The target is the small ribosomal subunit protein uS10c. Its site consists of a long, partly hydrophobic loop and neighboring strands bearing positive charges, which an 89-residue minibinder meets mainly with its third and fourth helices.

Target sequence: MGIQKLRIALKAYETSLLNDSCTQIINAVETGGVKAIGPIPLPTKRRIYCVLRSPHVNKDAREHFEMRTHKKIIDVYKPTDDVMENLRKLDLAAGVDVEIKSL

Starting binder: SPLFEAAWRAFQRVRGDDERAIDEFASLVVRYALQRLGRTEGDHDAVRRFRIFGRAVARNARRLAAMVGDPQERRDELAEVIEEAIANQ

A model of the two together, with the target as the first chain:
């Protein structure tokens, strides 16, 4: 009984970290003898935070912060045991959030 | 959705690096995603972001076809990927 599809979702605030981690995952998958689909860059998620630093600061001194979350997905069909072992061994950079779903 | 059905038909026409077919598909994905999100084409940033996404999906069409032979399964996968992109917003 094998896993038919893995969806590997990667998120990061830095595109370079995300790209490096995607490359590592794709290499691990393809070294395991399976072709990966992706990485597919999802539309960047943006969140804007508005904070007032002090009740005595006028409104023009408010701070607005934009956080961009970059997300990419990689789909792996019919992953082999070698692929799964290679993925377990990966040491991905701090700051990259990885979520793996199996179907 | 008529827009999703059009996108699926365009997806099936993508062959390799045929830029016209890729752009046709990406334009349909943009229109579909904006409709789903209740946004207009005046949101130029959303248009640009979903066009980049749609082009990336189209470039994977040949690989998906090689891995998933059943057209219904490919259609379902396309739908899931687009829905994940919309939900990520």
């Amino acid at each position: 009984m094998g896993i038919q599809k893995l969806r590997i979702a990667l998120k990061a605030y830095e595109t370079s970290l995300l790209n490096d981690s995607c490359t590592q995952i794709i290499n691990a998958v393809e070294t395991g003898g399976v072709k990966a689909i992706g990485p597919i860059p999802l539309p960047t998620k943006r969140r804007i935070y508005c904070v007032l630093r002090s009740p005595h600061v006028n409104k023009d001194a408010r701070e607005h912060f934009e956080m961009r979350t970059h997300k990419k997905i990689i789909d792996v069909y019919k992953p082999t045991d070698d692929v799964m072992e290679n993925l377990r061994k990966l040491d991905l950079a701090a700051g990259v959030d990885v979520e793996i779903k199996s179907l | 959705s008529p827009l999703f059905e059009a996108a699926w038909r365009a997806f099936q026409r993508v062959r390799g690096d045929d830029e016209r077919a890729i752009d046709e598909f990406a334009s349909l994905v943009v229109r579909y995603a904006l409709q789903r999100l209740g946004r207009t084409e005046g949101d130029h940033d959303a248009v640009r972001r979903f066009r980049i996404f749609g082009r990336a999906v189209a470039r994977n069409a040949r690989r998906l076809a090689a891995m998933v032979g059943d057209p219904q399964e490919r259609r379902d996968e396309l739908a899931e990927v687009i829905e994940e992109a919309i939900a990520n917003q």

All structures and binding effects here are computed predictions, not measurements. Each step makes substitutions in the working design, the best binder so far.

Problem: Consider E77->N in helix 4, where the glutamate forms salt bridges with target K5 and R7 and hydrogen-bonds to target Y77. Does it raise, lower, or preserve binding?

Solution: It sharply lowers predicted binding, and no reliable pose emerges. Short, neutral asparagine probably gives up those bonds without offering much packing in return.

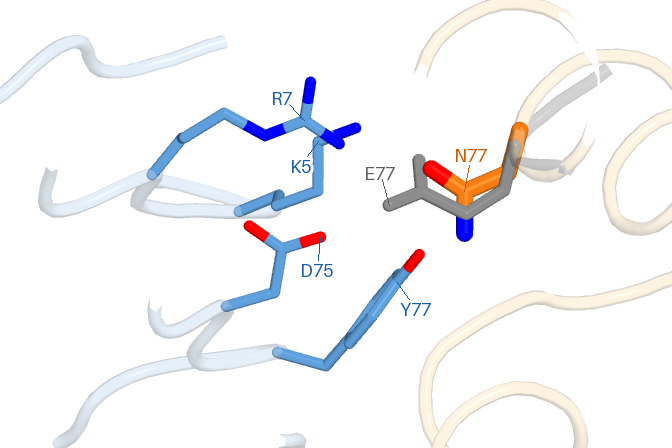
E77->N overlaid on the earlier pose, with the old side chain gray, the new orange, and target K5, R7, D75 and Y77 blue. In every panel, a dashed line is a polar contact in that particular model; a bond that most other predictions lack is treated as absent in the text.

Problem: In helix 3, N60 and R63 touch target I37 and hydrogen-bond to the target backbone at G38 and A36, respectively. Should we prioritize N60->Q with R63->V?

Solution: No; predicted binding falls steeply. The complex is uncertain, though both substitutions could disrupt backbone bonds.

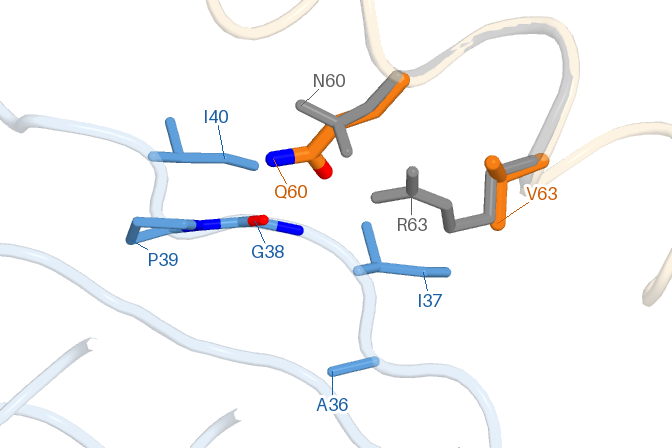
N60->Q and R63->V overlaid on the earlier pose, beside target A36 through I40.

Problem: We plan Q35->E, in helix 2 with no lasting target contact, plus N60->Q, against target I37 and G38. What happens to binding?

Solution: Predicted binding decreases greatly, with no dependable pose. Suspicion falls on the recurring glutamine, perhaps too long for the backbone bond, but it is never tested alone.

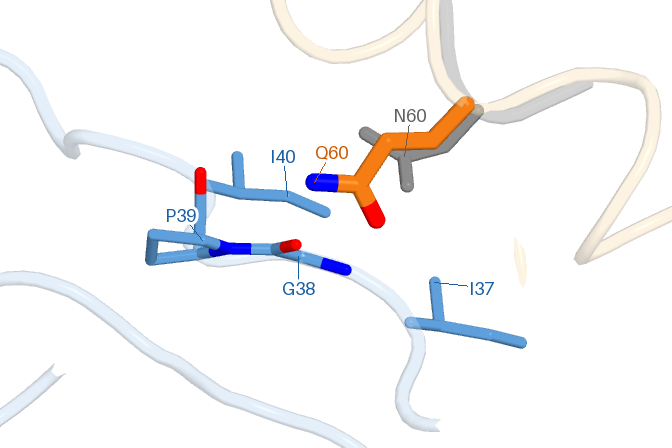
N60->Q overlaid on the earlier pose, beside target I37 through I40.

Problem: Consider D45->E with N60->G in helix 3. D45 pairs with target R46, while N60 bonds to target G38. Does binding rise, fall, or hold?

Solution: It falls sharply in the prediction, leaving the placement unclear. Glycine removes the bonding side chain and may loosen the helix, although D45->E could contribute.

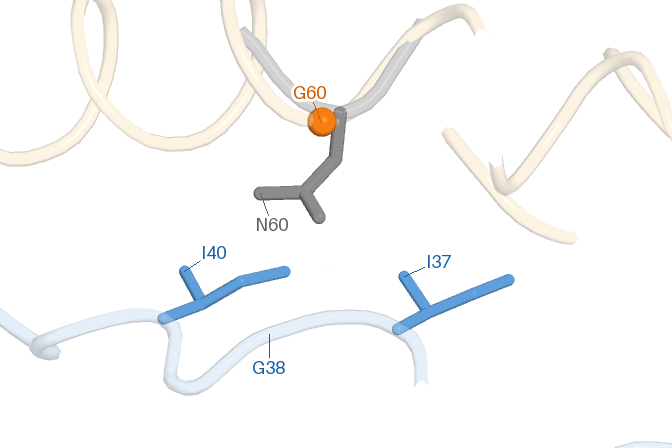
N60->G overlaid on the earlier pose, near target I37, G38 and I40.

Problem: E84 in helix 4 forms salt bridges with target R7 and K71, and terminal Q89 bonds to the backbone of target P43. Should we prioritize E84->L with Q89->M?

Solution: Yes; predicted binding rises greatly, and both enter the working design. L84 rests against target R7, L42 and I73, M89 meets target P43, and binder R63 gains a salt bridge to target E30. Burying hydrophobic surface plausibly outweighs the lost polar bonds.

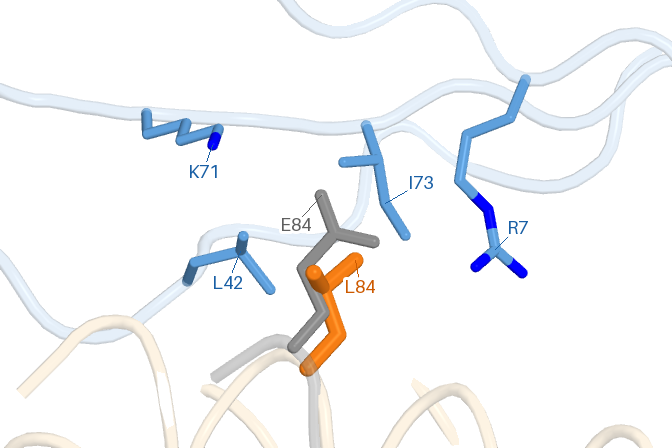
E84->L among target R7, L42, K71 and I73.

Problem: We plan R63->W and E80->K. R63 engages target E30 and K35 through I37; E80, in helix 4, pairs with target K5 and R7. What happens?

Solution: Predicted binding decreases steeply, without a credible pose. Lysine probably repels the positive strand, and tryptophan cannot replace arginine's salt bridge.

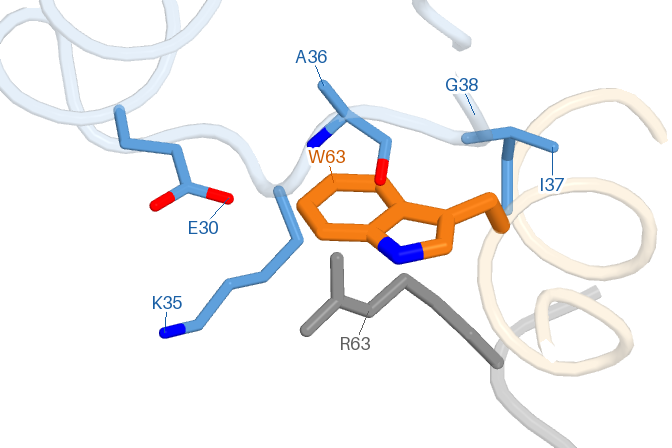
R63->W overlaid on the earlier pose, near target E30 and K35 through G38.

Problem: Consider F53->Y with V57->I in helix 3. Both original residues touch target I40, and F53 also reaches target L42. Is binding raised, lowered, or preserved?

Solution: Predicted binding is much lower, and the arrangement is uncertain. An added hydroxyl and methyl may crowd a closely fitted hydrophobic patch.

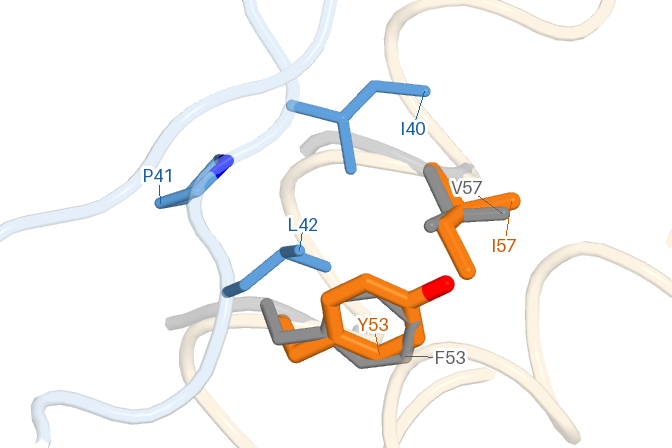
F53->Y and V57->I beside target I40, P41 and L42.

Problem: In helix 3, F50 lies against target P43 and I52 grazes target P41. Should we prioritize F50->A with I52->T?

Solution: No; predicted binding falls heavily. T52 still brushes target P41, but A50 makes no lasting contact, suggesting that the missing ring matters.

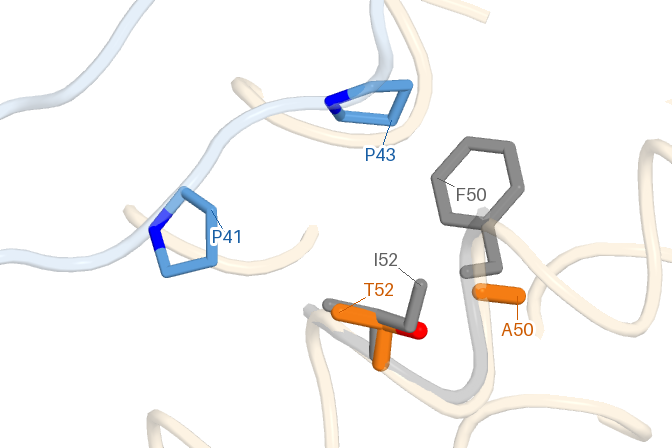
F50->A and I52->T near target P41 and P43.

Problem: We plan F50->W alone, changing the ring that meets target P43. What happens to binding?

Solution: Predicted binding increases, and W50 joins the working design. It keeps the proline contact, while binder F53 regains target P43 and binder N88 bonds to target K71. The broader ring may cover the proline better.

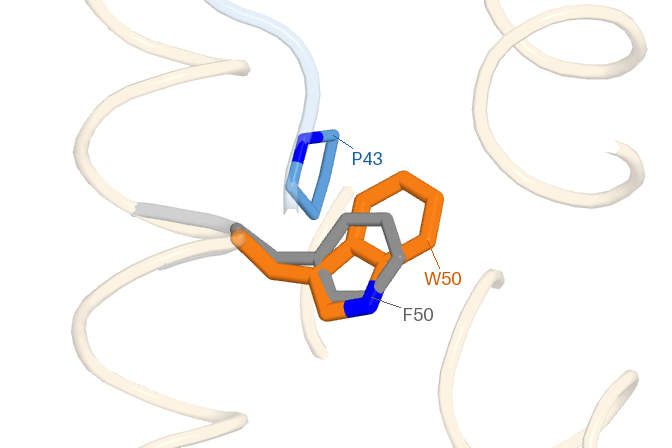
F50->W beside target P43.

Problem: Consider F53->V with E77->R. F53 covers target I40, L42 and P43; E77 bonds to target K5 and Y77. Does binding rise, fall, or hold?

Solution: It is predicted to fall sharply, with no trustworthy pose. Valine probably underfills the patch, while arginine brings positive charge toward target K5.

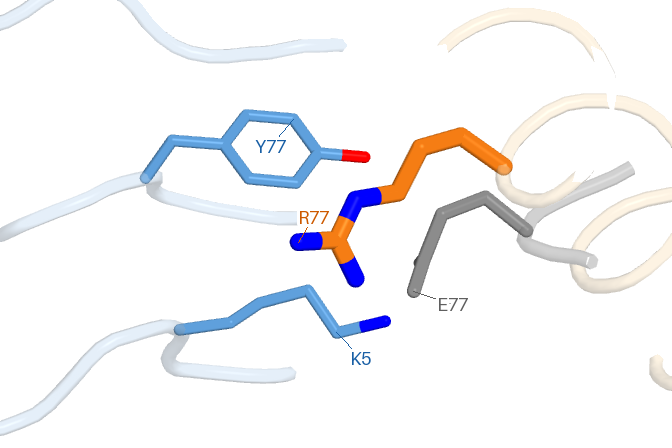
E77->R near target K5 and Y77.

Problem: F53 covers the target loop, and N88 in helix 4 hydrogen-bonds to target K71 and the backbone of target P43. Should we prioritize F53->A with N88->E?

Solution: No; predicted binding drops greatly, and the complex is unresolved. Losing the ring is a likely cause, though glutamate also cannot donate asparagine's backbone hydrogen bond.

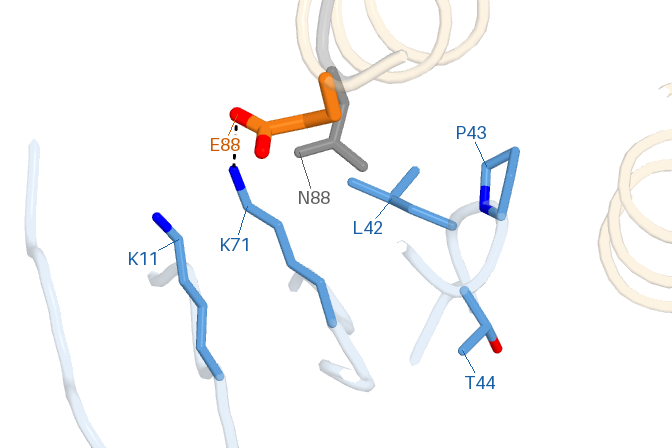
N88->E near target K11, L42, P43, T44 and K71.

Problem: We plan W50->F and N88->S. Both current residues contact target P43, and N88 also meets target L42 and K71. What happens?

Solution: Predicted binding stays about level, so the working design keeps W50 and N88. F50 still touches the proline and S88 retains the backbone bond, which may suffice. The contacts do not explain why tryptophan's earlier advantage fails to show.

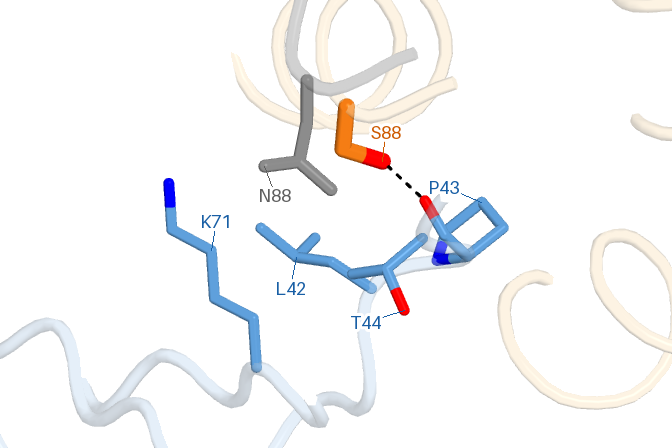
N88->S near target L42, P43, T44 and K71.

Problem: Consider N60->I with M67->D in helix 3. N60 bonds to target G38, and M67 lies across target K35, I37 and Y77. Is binding raised, lowered, or preserved?

Solution: Predicted binding is far lower. I60 touches target I40 but loses the backbone bond, and D67 only skims target I37. Charge probably suits this hydrophobic spot poorly, though either substitution could be responsible.

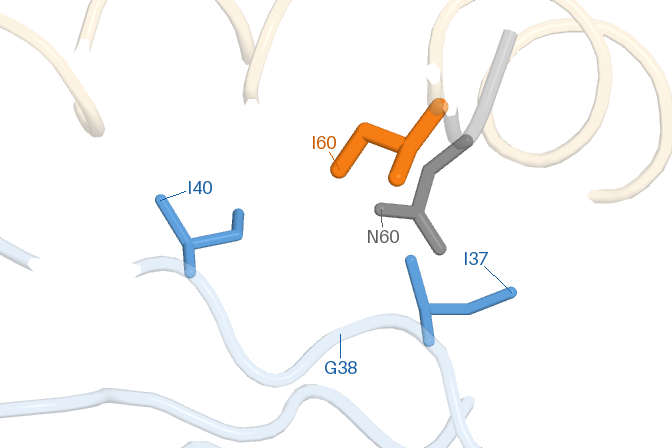
N60->I beside target I37, G38 and I40.

Problem: W50 rests on target P43, and L84 on target R7 and I73. Should we prioritize W50->S with L84->Q?

Solution: No; predicted binding falls steeply, with no convincing placement. These polar replacements probably weaken hydrophobic packing on both helices.

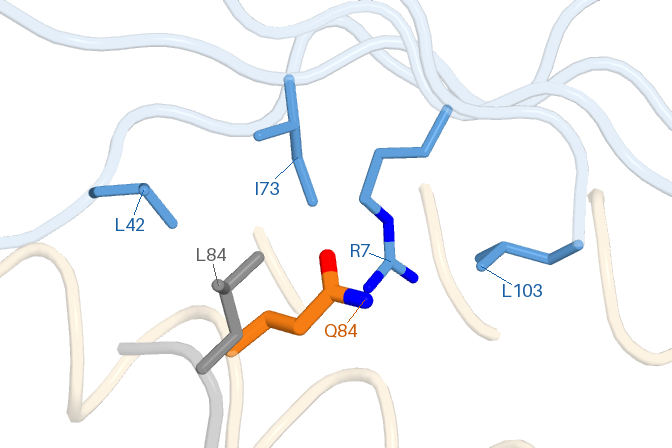
L84->Q overlaid on the earlier pose, near target R7, L42, I73 and L103.

Problem: We plan A56->Y and E80->R. A56, in helix 3, sits against target I40 and P41, while E80 pairs with target R7. What happens?

Solution: Predicted binding decreases greatly. Y56 keeps only target P41, and R80 lies near the likewise positive target K5. Repulsion and crowding are both plausible.

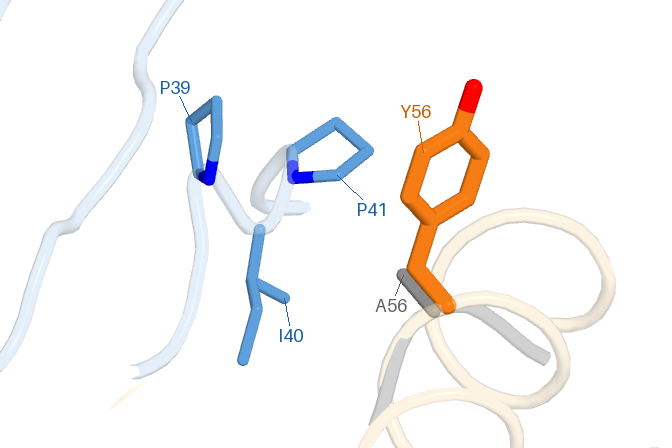
A56->Y beside target P39, I40 and P41.

Problem: Consider F53->V with L84->E. F53 meets target I40, L42 and P43, and L84 meets target R7 and I73. Does binding rise, fall, or hold?

Solution: It falls sharply in the prediction, and no pose is dependable. Shrinking one hydrophobic side chain and charging the other likely strips away central packing.

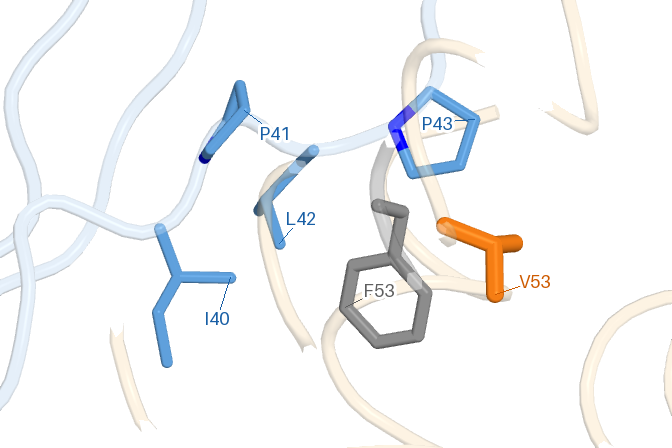
F53->V overlaid on the earlier pose, beside target I40 through P43.

Problem: Should we prioritize F53->L alone, replacing the ring that spans target I40, L42 and P43?

Solution: No; predicted binding drops heavily. L53 retains target L42 and P43 but misses I40. This step isolates the position, suggesting that it needs phenylalanine's reach and shape as well as hydrophobicity.

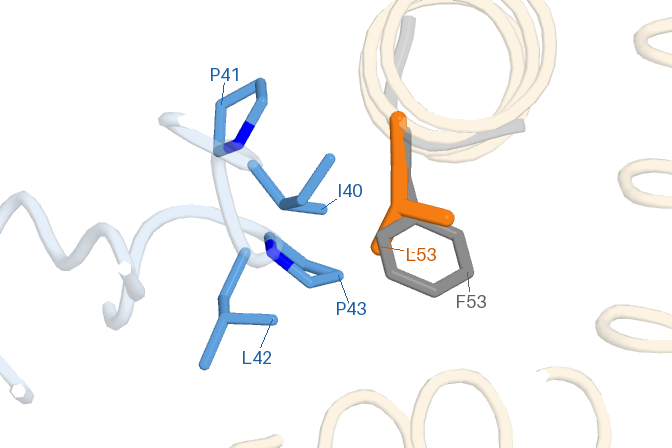
F53->L beside target I40 through P43.

Problem: We plan E77->F and M89->Q. E77 bonds to target K5 and Y77, and M89 touches target P43. What happens?

Solution: Predicted binding stays roughly put, and the working design is unchanged. F77 settles against target I37 and I40, while Q89 bonds to the backbone of target P43. The ring's packing may compensate for the lost salt bridge as asparagine cannot.

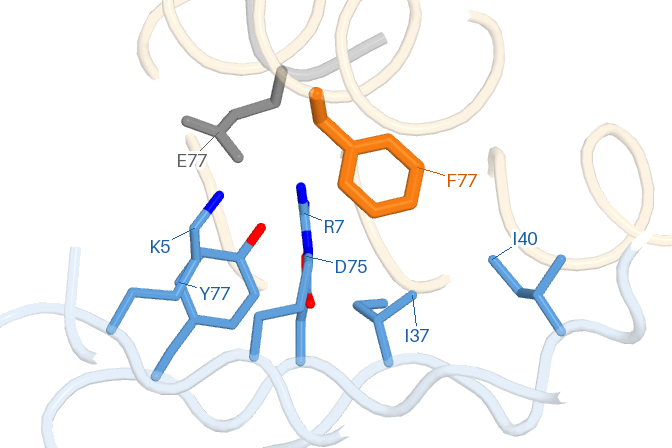
E77->F among target K5, R7, I37, I40, D75 and Y77.

Problem: Consider R49->Q with M67->V in helix 3. R49 touches target P43 and R68; M67 touches target K35, I37 and Y77. Is binding raised, lowered, or preserved?

Solution: Predicted binding is raised, and both substitutions are kept. Q49 retains target P43 and hydrogen-bonds to the backbone and side chain of target T44, while V67 holds target I37 and Y77. Trading a like-charge contact for hydrogen bonds may help, but neither substitution is tested alone.

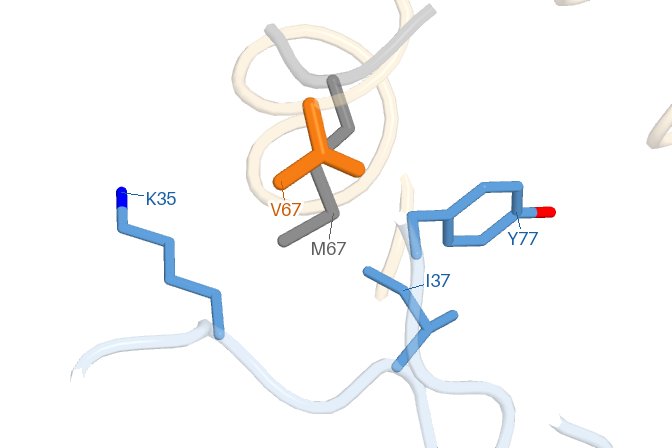
M67->V beside target K35, I37 and Y77.

The best design overall carries R49->Q, F50->W, M67->V, E84->L and Q89->M, and its predicted binding ranks far above the start's.

Final binder: SPLFEAAWRAFQRVRGDDERAIDEFASLVVRYALQRLGRTEGDHDAVRQWRIFGRAVARNARRLAAVVGDPQERRDELAEVIELAIANM

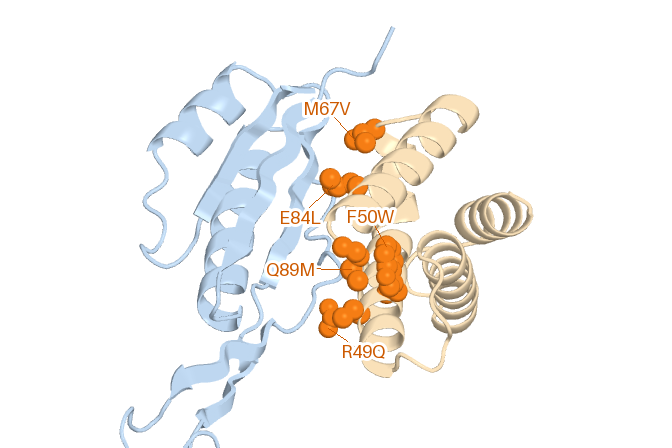
The final complex, with the target pale blue, the binder pale orange, and side chains that differ from the start as orange spheres.

What does this target want? The predictions favor hydrophobic cover for target I40 through P43 and I73: phenylalanine at binder position 53, an aromatic ring at 50, preferably tryptophan, and leucine at 84, with compact A56 and V57 alongside. A nonpolar residue at binder position 67 suits target I37 and Y77.

Around that core, they favor hydrogen bonds to the target loop's backbone from binder Q49, N60, R63 and N88, and an acidic binder residue 80 facing target K5 and R7. Binder position 77 appears to accept glutamate or phenylalanine, 88 asparagine or serine, and 89 methionine or glutamine.

They disfavor replacing binder F53 or putting asparagine at 77. On the less direct evidence of paired substitutions, they also disfavor replacing N60, removing the ring at 50, making 67 or 84 polar, and pointing positive charges at the target's positive strand.